Designing a minibinder against a Campylobacter excinuclease ATPase subunit

The target is an excinuclease ATPase subunit from Campylobacter, or possibly one domain of it: MKRILAVLLLICSFSAAKDEFYEHDIASALESKFAKKYLLKDISLQFSKQTDEELEPVKSQRRSNKYRAVEEDSFGDAVKDPRENNYKESCEYVFVKVLVDLQTAAKNAGKNSVVNIQGNFKDKLLDSKDKFQCVVGNMATAVALKANLK

The starting binder has 94 residues: MKKLSYEELKKKAKKLNLSNFENEEDLIEDLVSKIYFAYEEKESDEEIEKVYKKIKKIKSVEELLYLLVWVVKEKEKKNLDLDEVIKKVEKFAQ

Here is the predicted structure of the unmutated complex.
Amino acid sequence: MKRILAVLLLICSFSAAKDEFYEHDIASALESKFAKKYLLKDISLQFSKQTDEELEPVKSQRRSNKYRAVEEDSFGDAVKDPRENNYKESCEYVFVKVLVDLQTAAKNAGKNSVVNIQGNFKDKLLDSKDKFQCVVGNMATAVALKANLK
Amino acid sequence: MKKLSYEELKKKAKKLNLSNFENEEDLIEDLVSKIYFAYEEKESDEEIEKVYKKIKKIKSVEELLYLLVWVVKEKEKKNLDLDEVIKKVEKFAQ
């Protein structure tokens, strides 16, 4: 009895601690209110690896608890529930903020673009021109990217 | 020891490629993010949340920016203990 309960608790604990991994559209994020507000206009972005040219590497990662809350009306009914679309808004927010970090590095280095943008959460690559990976934990949303400055 | 002015601190932040350091909310978010990624393999989300609650008590943009620059520079040196980060935060939190 007690050994069975201990094994079940370990299994439950392991399963309950996992982050959720989502892929969202880059195009949607670039058209978002966050992109309009935060993206630098003079530093171009190029997604997916397109060249093996030796270029200065850069990476950035962020975690945020923003745009994750259920919004309710005065009767307690949900008007917005981020879970219904896999935390799309939160994911787009964090993704844009990471892109700004990369653009800021480019600007400070006297460069004009951030190229070969790839997902790099815990050194696991996502090479996509259409999707970005977003990691949704119990309390926060995270995005990690690597790229090159040109 | 010479005390850095806010303007000198902003210059250091720019050299570290930090962005959005004029807003209290954005500084708190960035600082917690830096701490989370520095310690995510050793510390639970619950421990990081405790640090977040302490950081939220800091009401000064200048103090938050100082902590952000300090965390980034100490991470470059490696072996920054989370307890050391907490002690530093507590000096600024009430």

The target's site includes a strand running from Gln61 to Ser64, a helical surface from Tyr93 to Asn108, and loops bearing Asn65, Lys66, Phe121 and Met139. The binder's second helix supplies most of the starting contacts. All structures and changes in binding described here come from computation, and none has been checked by experiment. Every substitution is in the binder, and each mutant is made from, and compared with, the best design so far.

Problem. Ser19, in a loop, hydrogen-bonds to target Asp101 and rests on Thr104. Glu29, in helix 2, packs against and hydrogen-bonds to target Ser64 and Tyr93. What follows from changing serine 19 to asparagine and glutamate 29 to serine?

Solution. The mutant is predicted to bind far worse, and no reliable complex emerges. Serine may be too short to replace the glutamate, but either substitution could be responsible.

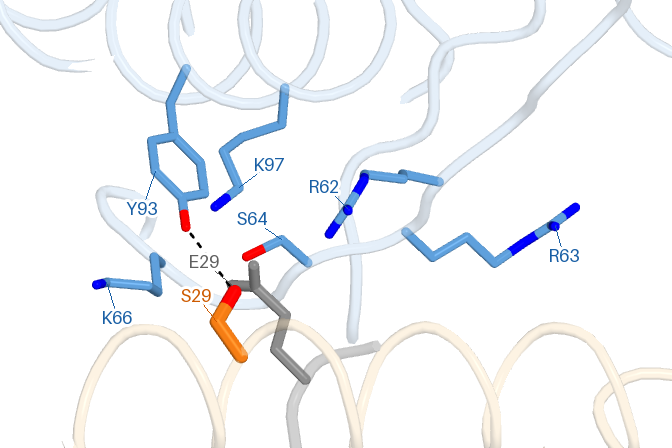
Glutamate 29 to serine near target Arg62, Ser64 and Tyr93, with the old side chain gray, the new one orange and target residues blue. In every panel, a dashed line is a polar contact in that particular model; a bond that most other predictions lack is treated as absent in the text.

Problem. Glu49, in helix 3, lies against target Met139. What if glutamate 49 to phenylalanine is paired with glutamate 29 to isoleucine, beside target Ser64 and Tyr93?

Solution. The pair is expected to hurt badly, leaving the binder's placement uncertain. Both sites may need polar side chains, though this mutant cannot separate them.

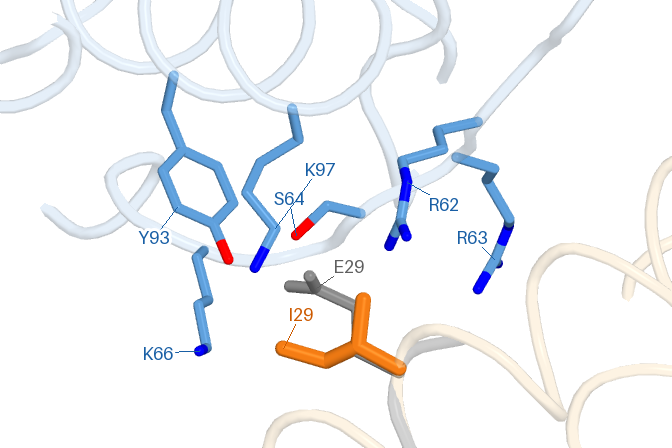
Glutamate 29 to isoleucine, overlaid on the earlier design's pose, near target Arg62, Ser64 and Tyr93.

Problem. How does glutamate 29 to phenylalanine fare alone, replacing the partner of target Ser64 and Tyr93?

Solution. It is predicted to bind far more weakly, with no dependable pose. Serine, isoleucine and phenylalanine all lack glutamate's carboxylate, which suggests that its hydrogen bonds matter here.

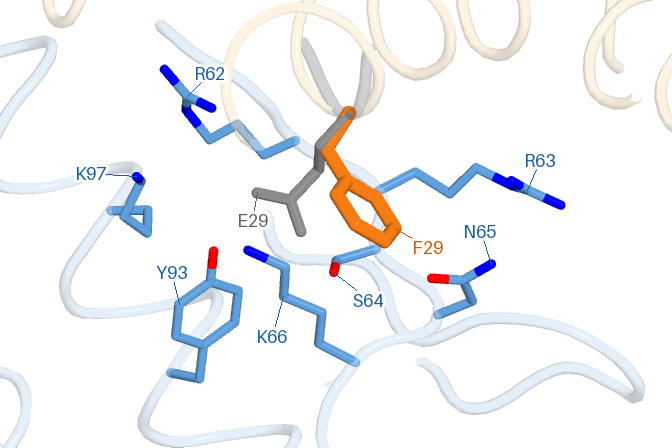
Glutamate 29 to phenylalanine, overlaid on the earlier design's pose, near target Ser64, Lys66 and Tyr93.

Problem. Tyr52, in helix 3, only grazes target Asn65. What does tyrosine 52 to threonine do?

Solution. The substitution is predicted to be very harmful, and the complex becomes uncertain. So light a contact does not explain this; perhaps the ring supports the binder's fold, or branched threonine suits the helix poorly.

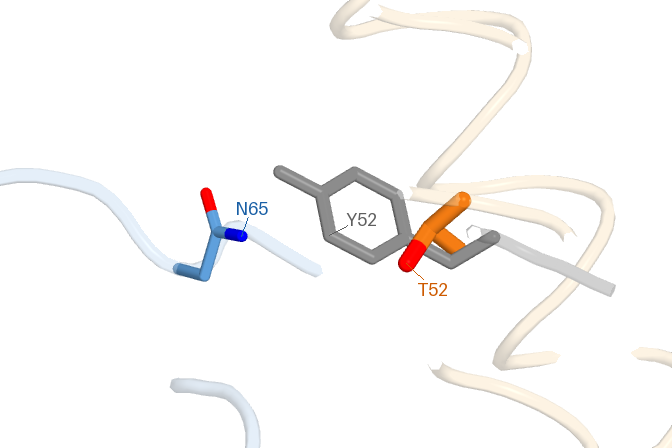
Tyrosine 52 to threonine beside target Asn65.

Problem. What happens with glutamate 49 to leucine, at the position that leans on target Met139?

Solution. This mutant is predicted to bind much worse and cannot be placed with confidence. Leucine ordinarily suits a methionine neighbor, but target Arg63 is also close, so an acid may fit better than either leucine or phenylalanine.

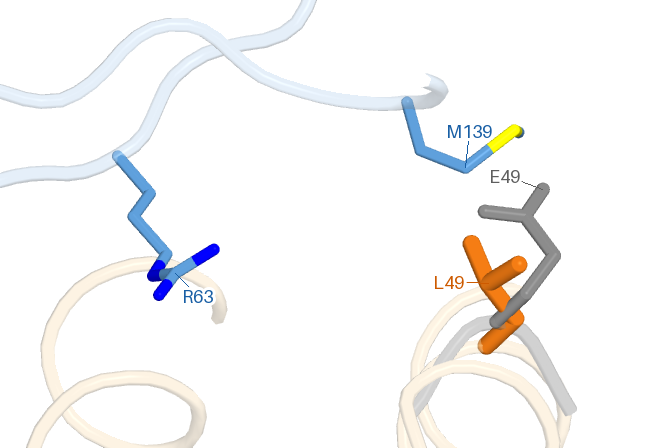
Glutamate 49 to leucine near target Arg63 and Met139.

Problem. Glu25, in helix 2, lies against target Lys66 and forms a salt bridge with it. What is the effect of glutamate 25 to lysine?

Solution. It is expected to hurt greatly. No trustworthy pose remains, probably because attraction to target Lys66 turns into repulsion. The starting binder is still the best design so far.

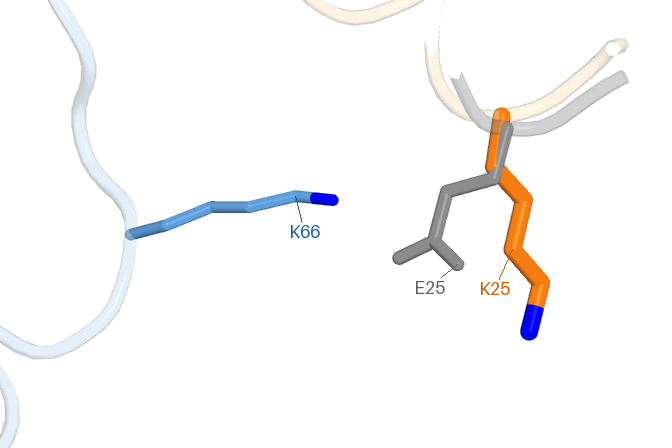
Glutamate 25 to lysine beside target Lys66.

Problem. Asp30, in helix 2, forms a salt bridge with target Arg62. What comes of changing aspartate 30 to glutamine?

Solution. The mutant is predicted to bind far more tightly and becomes the best design so far. Gln30 only brushes target Arg62, which now pairs with binder Asp26. Binder Asp45 gains hydrogen bonds, through its own backbone to target Arg63 and to the backbone of target Ala140. Removing a charge beside binder Asp26 and Glu29 may ease a crowded acidic patch and let the interface settle.

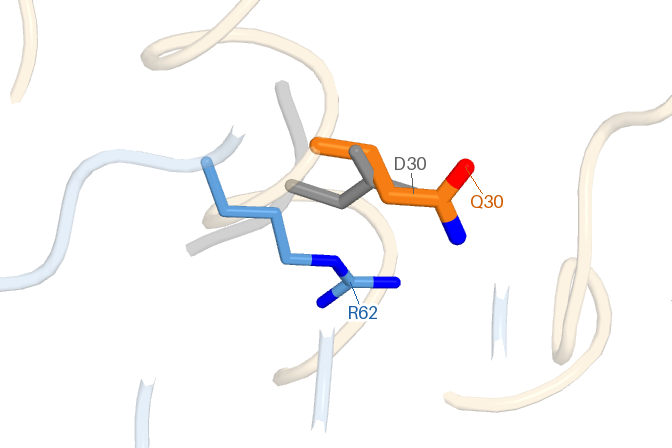
Aspartate 30 to glutamine beside target Arg62.

Problem. Binder loop residues Glu43 and Lys78 make no lasting contact with the target. How do glutamate 43 to valine and lysine 78 to glycine fare together?

Solution. The pair is predicted to be helpful, and both are kept. Neither new residue engages the target, but the backbone of binder Lys14 gains a hydrogen bond to target Asn108, and binder Gln30 settles against target Arg62. The effect is presumably indirect and cannot be assigned to either substitution.

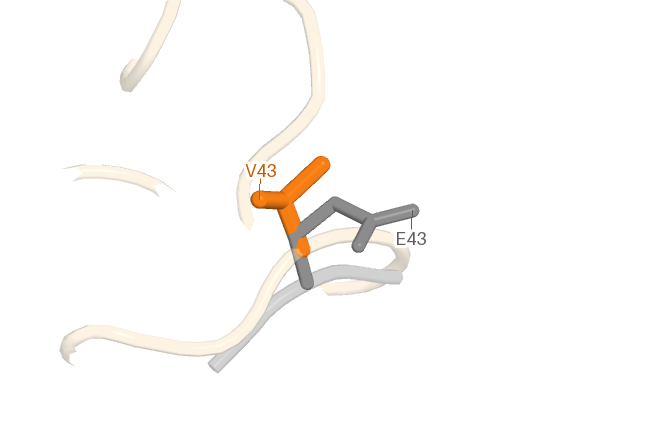
Glutamate 43 to valine, with no target residue near enough to show.

Problem. Asn23 sits in a binder loop without a steady target partner. Does asparagine 23 to aspartate matter?

Solution. Predicted binding is about the same, and the substitution is not kept. Asp23 also finds no partner, so its charge probably goes unused.

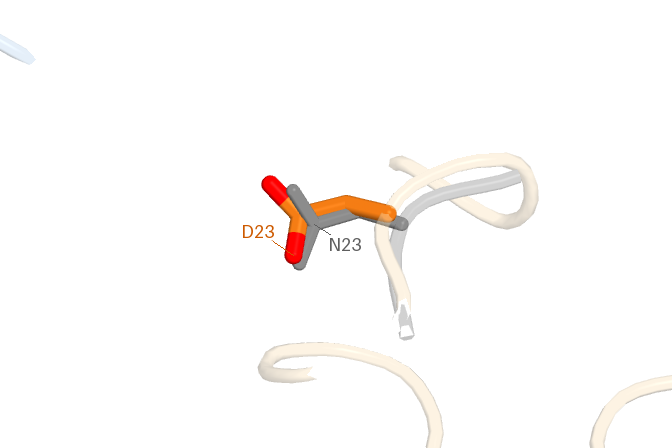
Asparagine 23 to aspartate, with no target residue in range.

Problem. Lys14, in helix 1, rests on target Asn108 and bonds to it through its own backbone. Phe37, in helix 2, covers target Gln61, Arg62 and Phe121. What about lysine 14 to histidine with phenylalanine 37 to leucine?

Solution. The mutant is predicted to bind much more weakly. His14 hydrogen-bonds to target Asn108, but binder Asn17 loses its bond there, and Leu37 reaches only target Gln61. A flat ring probably suits arginine and phenylalanine neighbors better than leucine does, although the damage could come from either site.

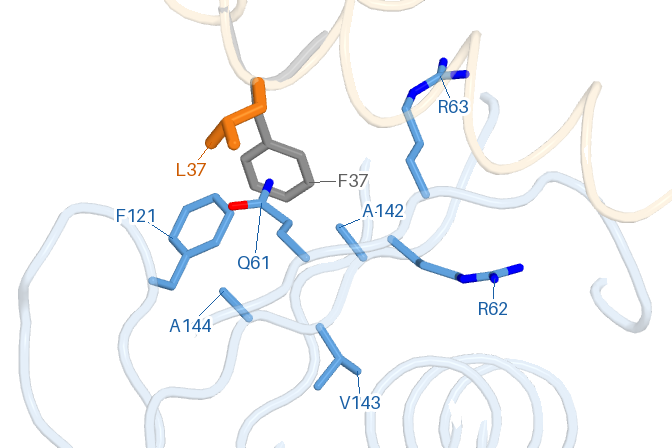
Phenylalanine 37 to leucine near target Gln61, Arg62 and Phe121.

Problem. Lys73, in helix 4, has no persistent target contact. What results from lysine 73 to leucine?

Solution. This mutant is predicted to bind better and is now the best design so far. Leu73 has no steady target partner either, so contacts do not explain the gain. Leucine may stabilize the binder's fold.

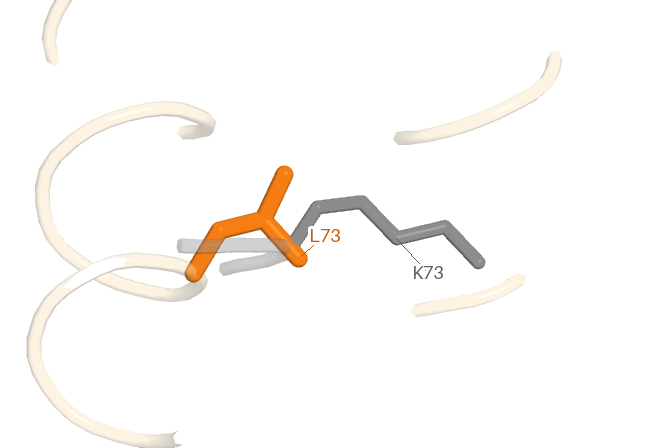
Lysine 73 to leucine, with no target residue close enough to draw.

Problem. Glu46, in helix 3, hydrogen-bonds to target Asn138, while binder Glu84, in helix 5, has no regular target partner. What do glutamate 46 to leucine and glutamate 84 to leucine do?

Solution. Together they are predicted to be harmless but no improvement, and neither is kept. Leu46 lies against target Met139, while binder Leu84 stays unengaged. Nonpolar packing may offset the lost hydrogen bond, or that bond may be worth little.

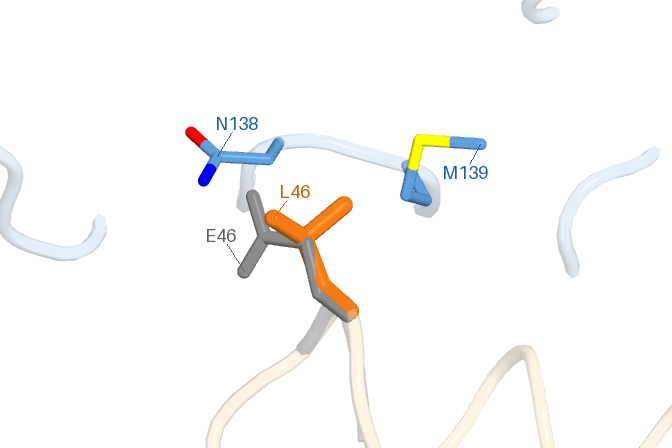
Glutamate 46 to leucine near target Asn138 and Met139, with the old binder overlaid on the new pose.

Problem. Binder Glu25 pairs with target Lys66. How does glutamate 25 to aspartate affect binding?

Solution. Little change is expected, and glutamate stays. Asp25 preserves the salt bridge, and binder Glu29 gains one to the same lysine. Taken with the lysine mutant, this suggests that charge matters more than length here.

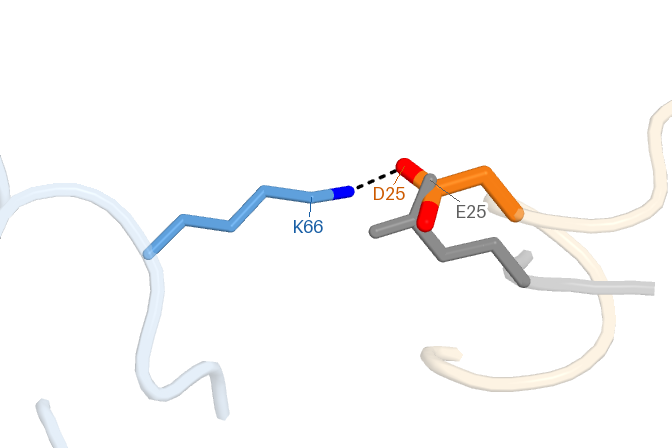
Glutamate 25 to aspartate beside target Lys66.

Problem. What does glutamate 46 to tyrosine do, at the position bonded to target Asn138?

Solution. The mutant is predicted to bind about as well and is set aside. Tyr46 loses the hydrogen bond and merely skims target Met139, suggesting that the bond contributes little.

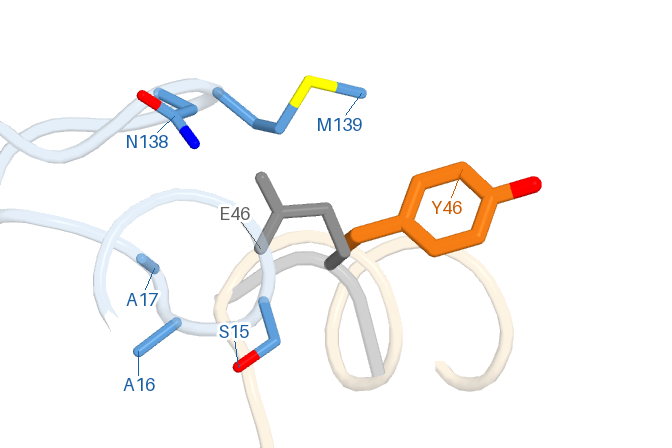
Glutamate 46 to tyrosine near target Asn138 and Met139.

Problem. Asn17, in a binder loop, rests on target Ala105 and hydrogen-bonds to target Asn108. What follows from asparagine 17 to glycine?

Solution. It is predicted to be very harmful. Gly17 holds no steady contact, and binder Lys14 loses its backbone bond to target Asn108. The amide likely anchors this loop, and glycine's flexibility may loosen it further.

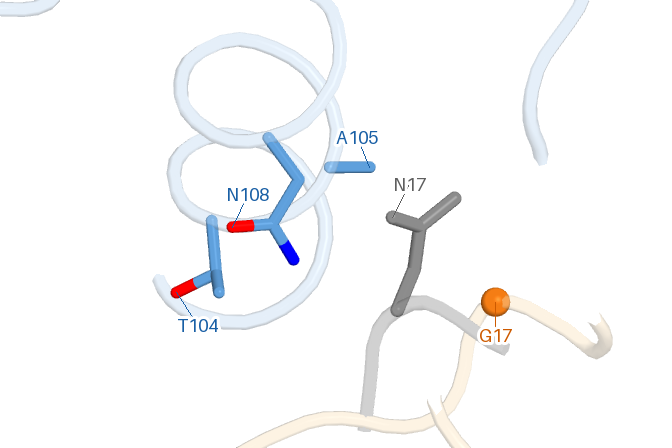
Asparagine 17 to glycine near target Thr104, Ala105 and Asn108.

Problem. Glu47, in helix 3, makes no sustained target contact. How does glutamate 47 to glycine fare?

Solution. It is expected neither to help nor to hurt, and is not adopted. Gly47 is likewise unengaged, and the helix apparently tolerates glycine here.

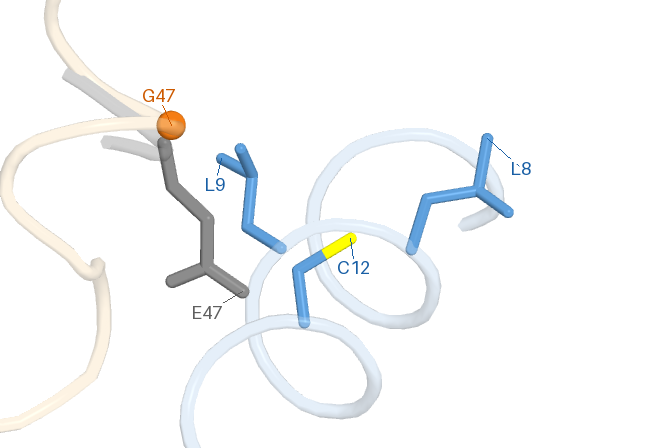
Glutamate 47 to glycine near target Leu8, Leu9 and Cys12.

Problem. Lys54, also in helix 3, lacks a stable target partner. What happens on changing lysine 54 to glutamate?

Solution. Predicted binding is essentially unchanged, so lysine stays. Glu54 just reaches target Met1, probably too lightly for the reversed charge to matter.

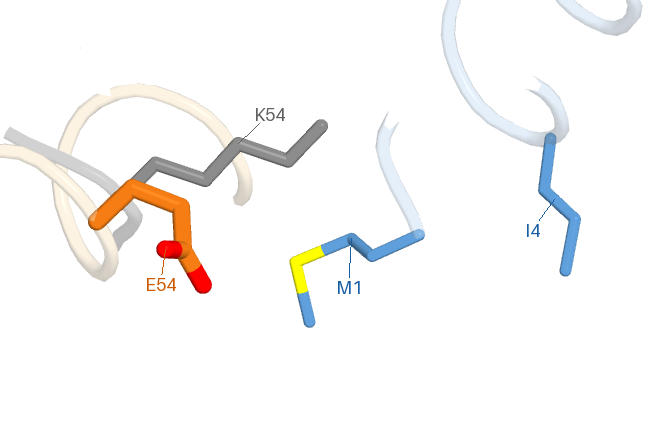
Lysine 54 to glutamate near target Met1 and Ile4.

The best design overall carries aspartate 30 to glutamine, glutamate 43 to valine, lysine 73 to leucine and lysine 78 to glycine. It is predicted to bind far better than the starting binder, with a confidently modelled interface.

Its sequence is: MKKLSYEELKKKAKKLNLSNFENEEDLIEQLVSKIYFAYEEKVSDEEIEKVYKKIKKIKSVEELLYLLVWVVLEKEKGNLDLDEVIKKVEKFAQ

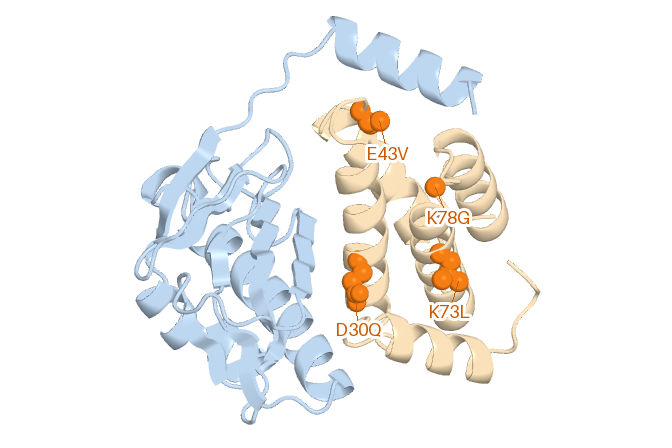
The final complex, with the target pale blue, the binder pale orange and side chains that differ from the start as orange spheres.

The predictions favor well-placed acids facing this target's basic and polar residues. Binder position 25 takes either acid opposite target Lys66. Binder Glu29 meets target Arg62, Ser64 and Tyr93, and binder Glu49 meets target Arg63, Asn65 and Met139. At position 30, however, neutral glutamine is favored over aspartate. The model also pairs binder Asp26 with target Arg62 and Lys97, and binder Asp45 with target Arg63 and the loop around Met139, though neither position is tested by substitution.

Elsewhere in the binder, the predictions favor keeping the amide of Asn17 and the ring of Tyr52, along with Lys14 and Phe37, which are tested only together. Leu73 and the Val43 and Gly78 pair appear to help indirectly, while positions 23, 46, 47, 54 and 84 tolerate the substitutions tried. The predictions argue against a positive charge at 25, nonpolar side chains at 29 or 49, glycine at 17 and threonine at 52.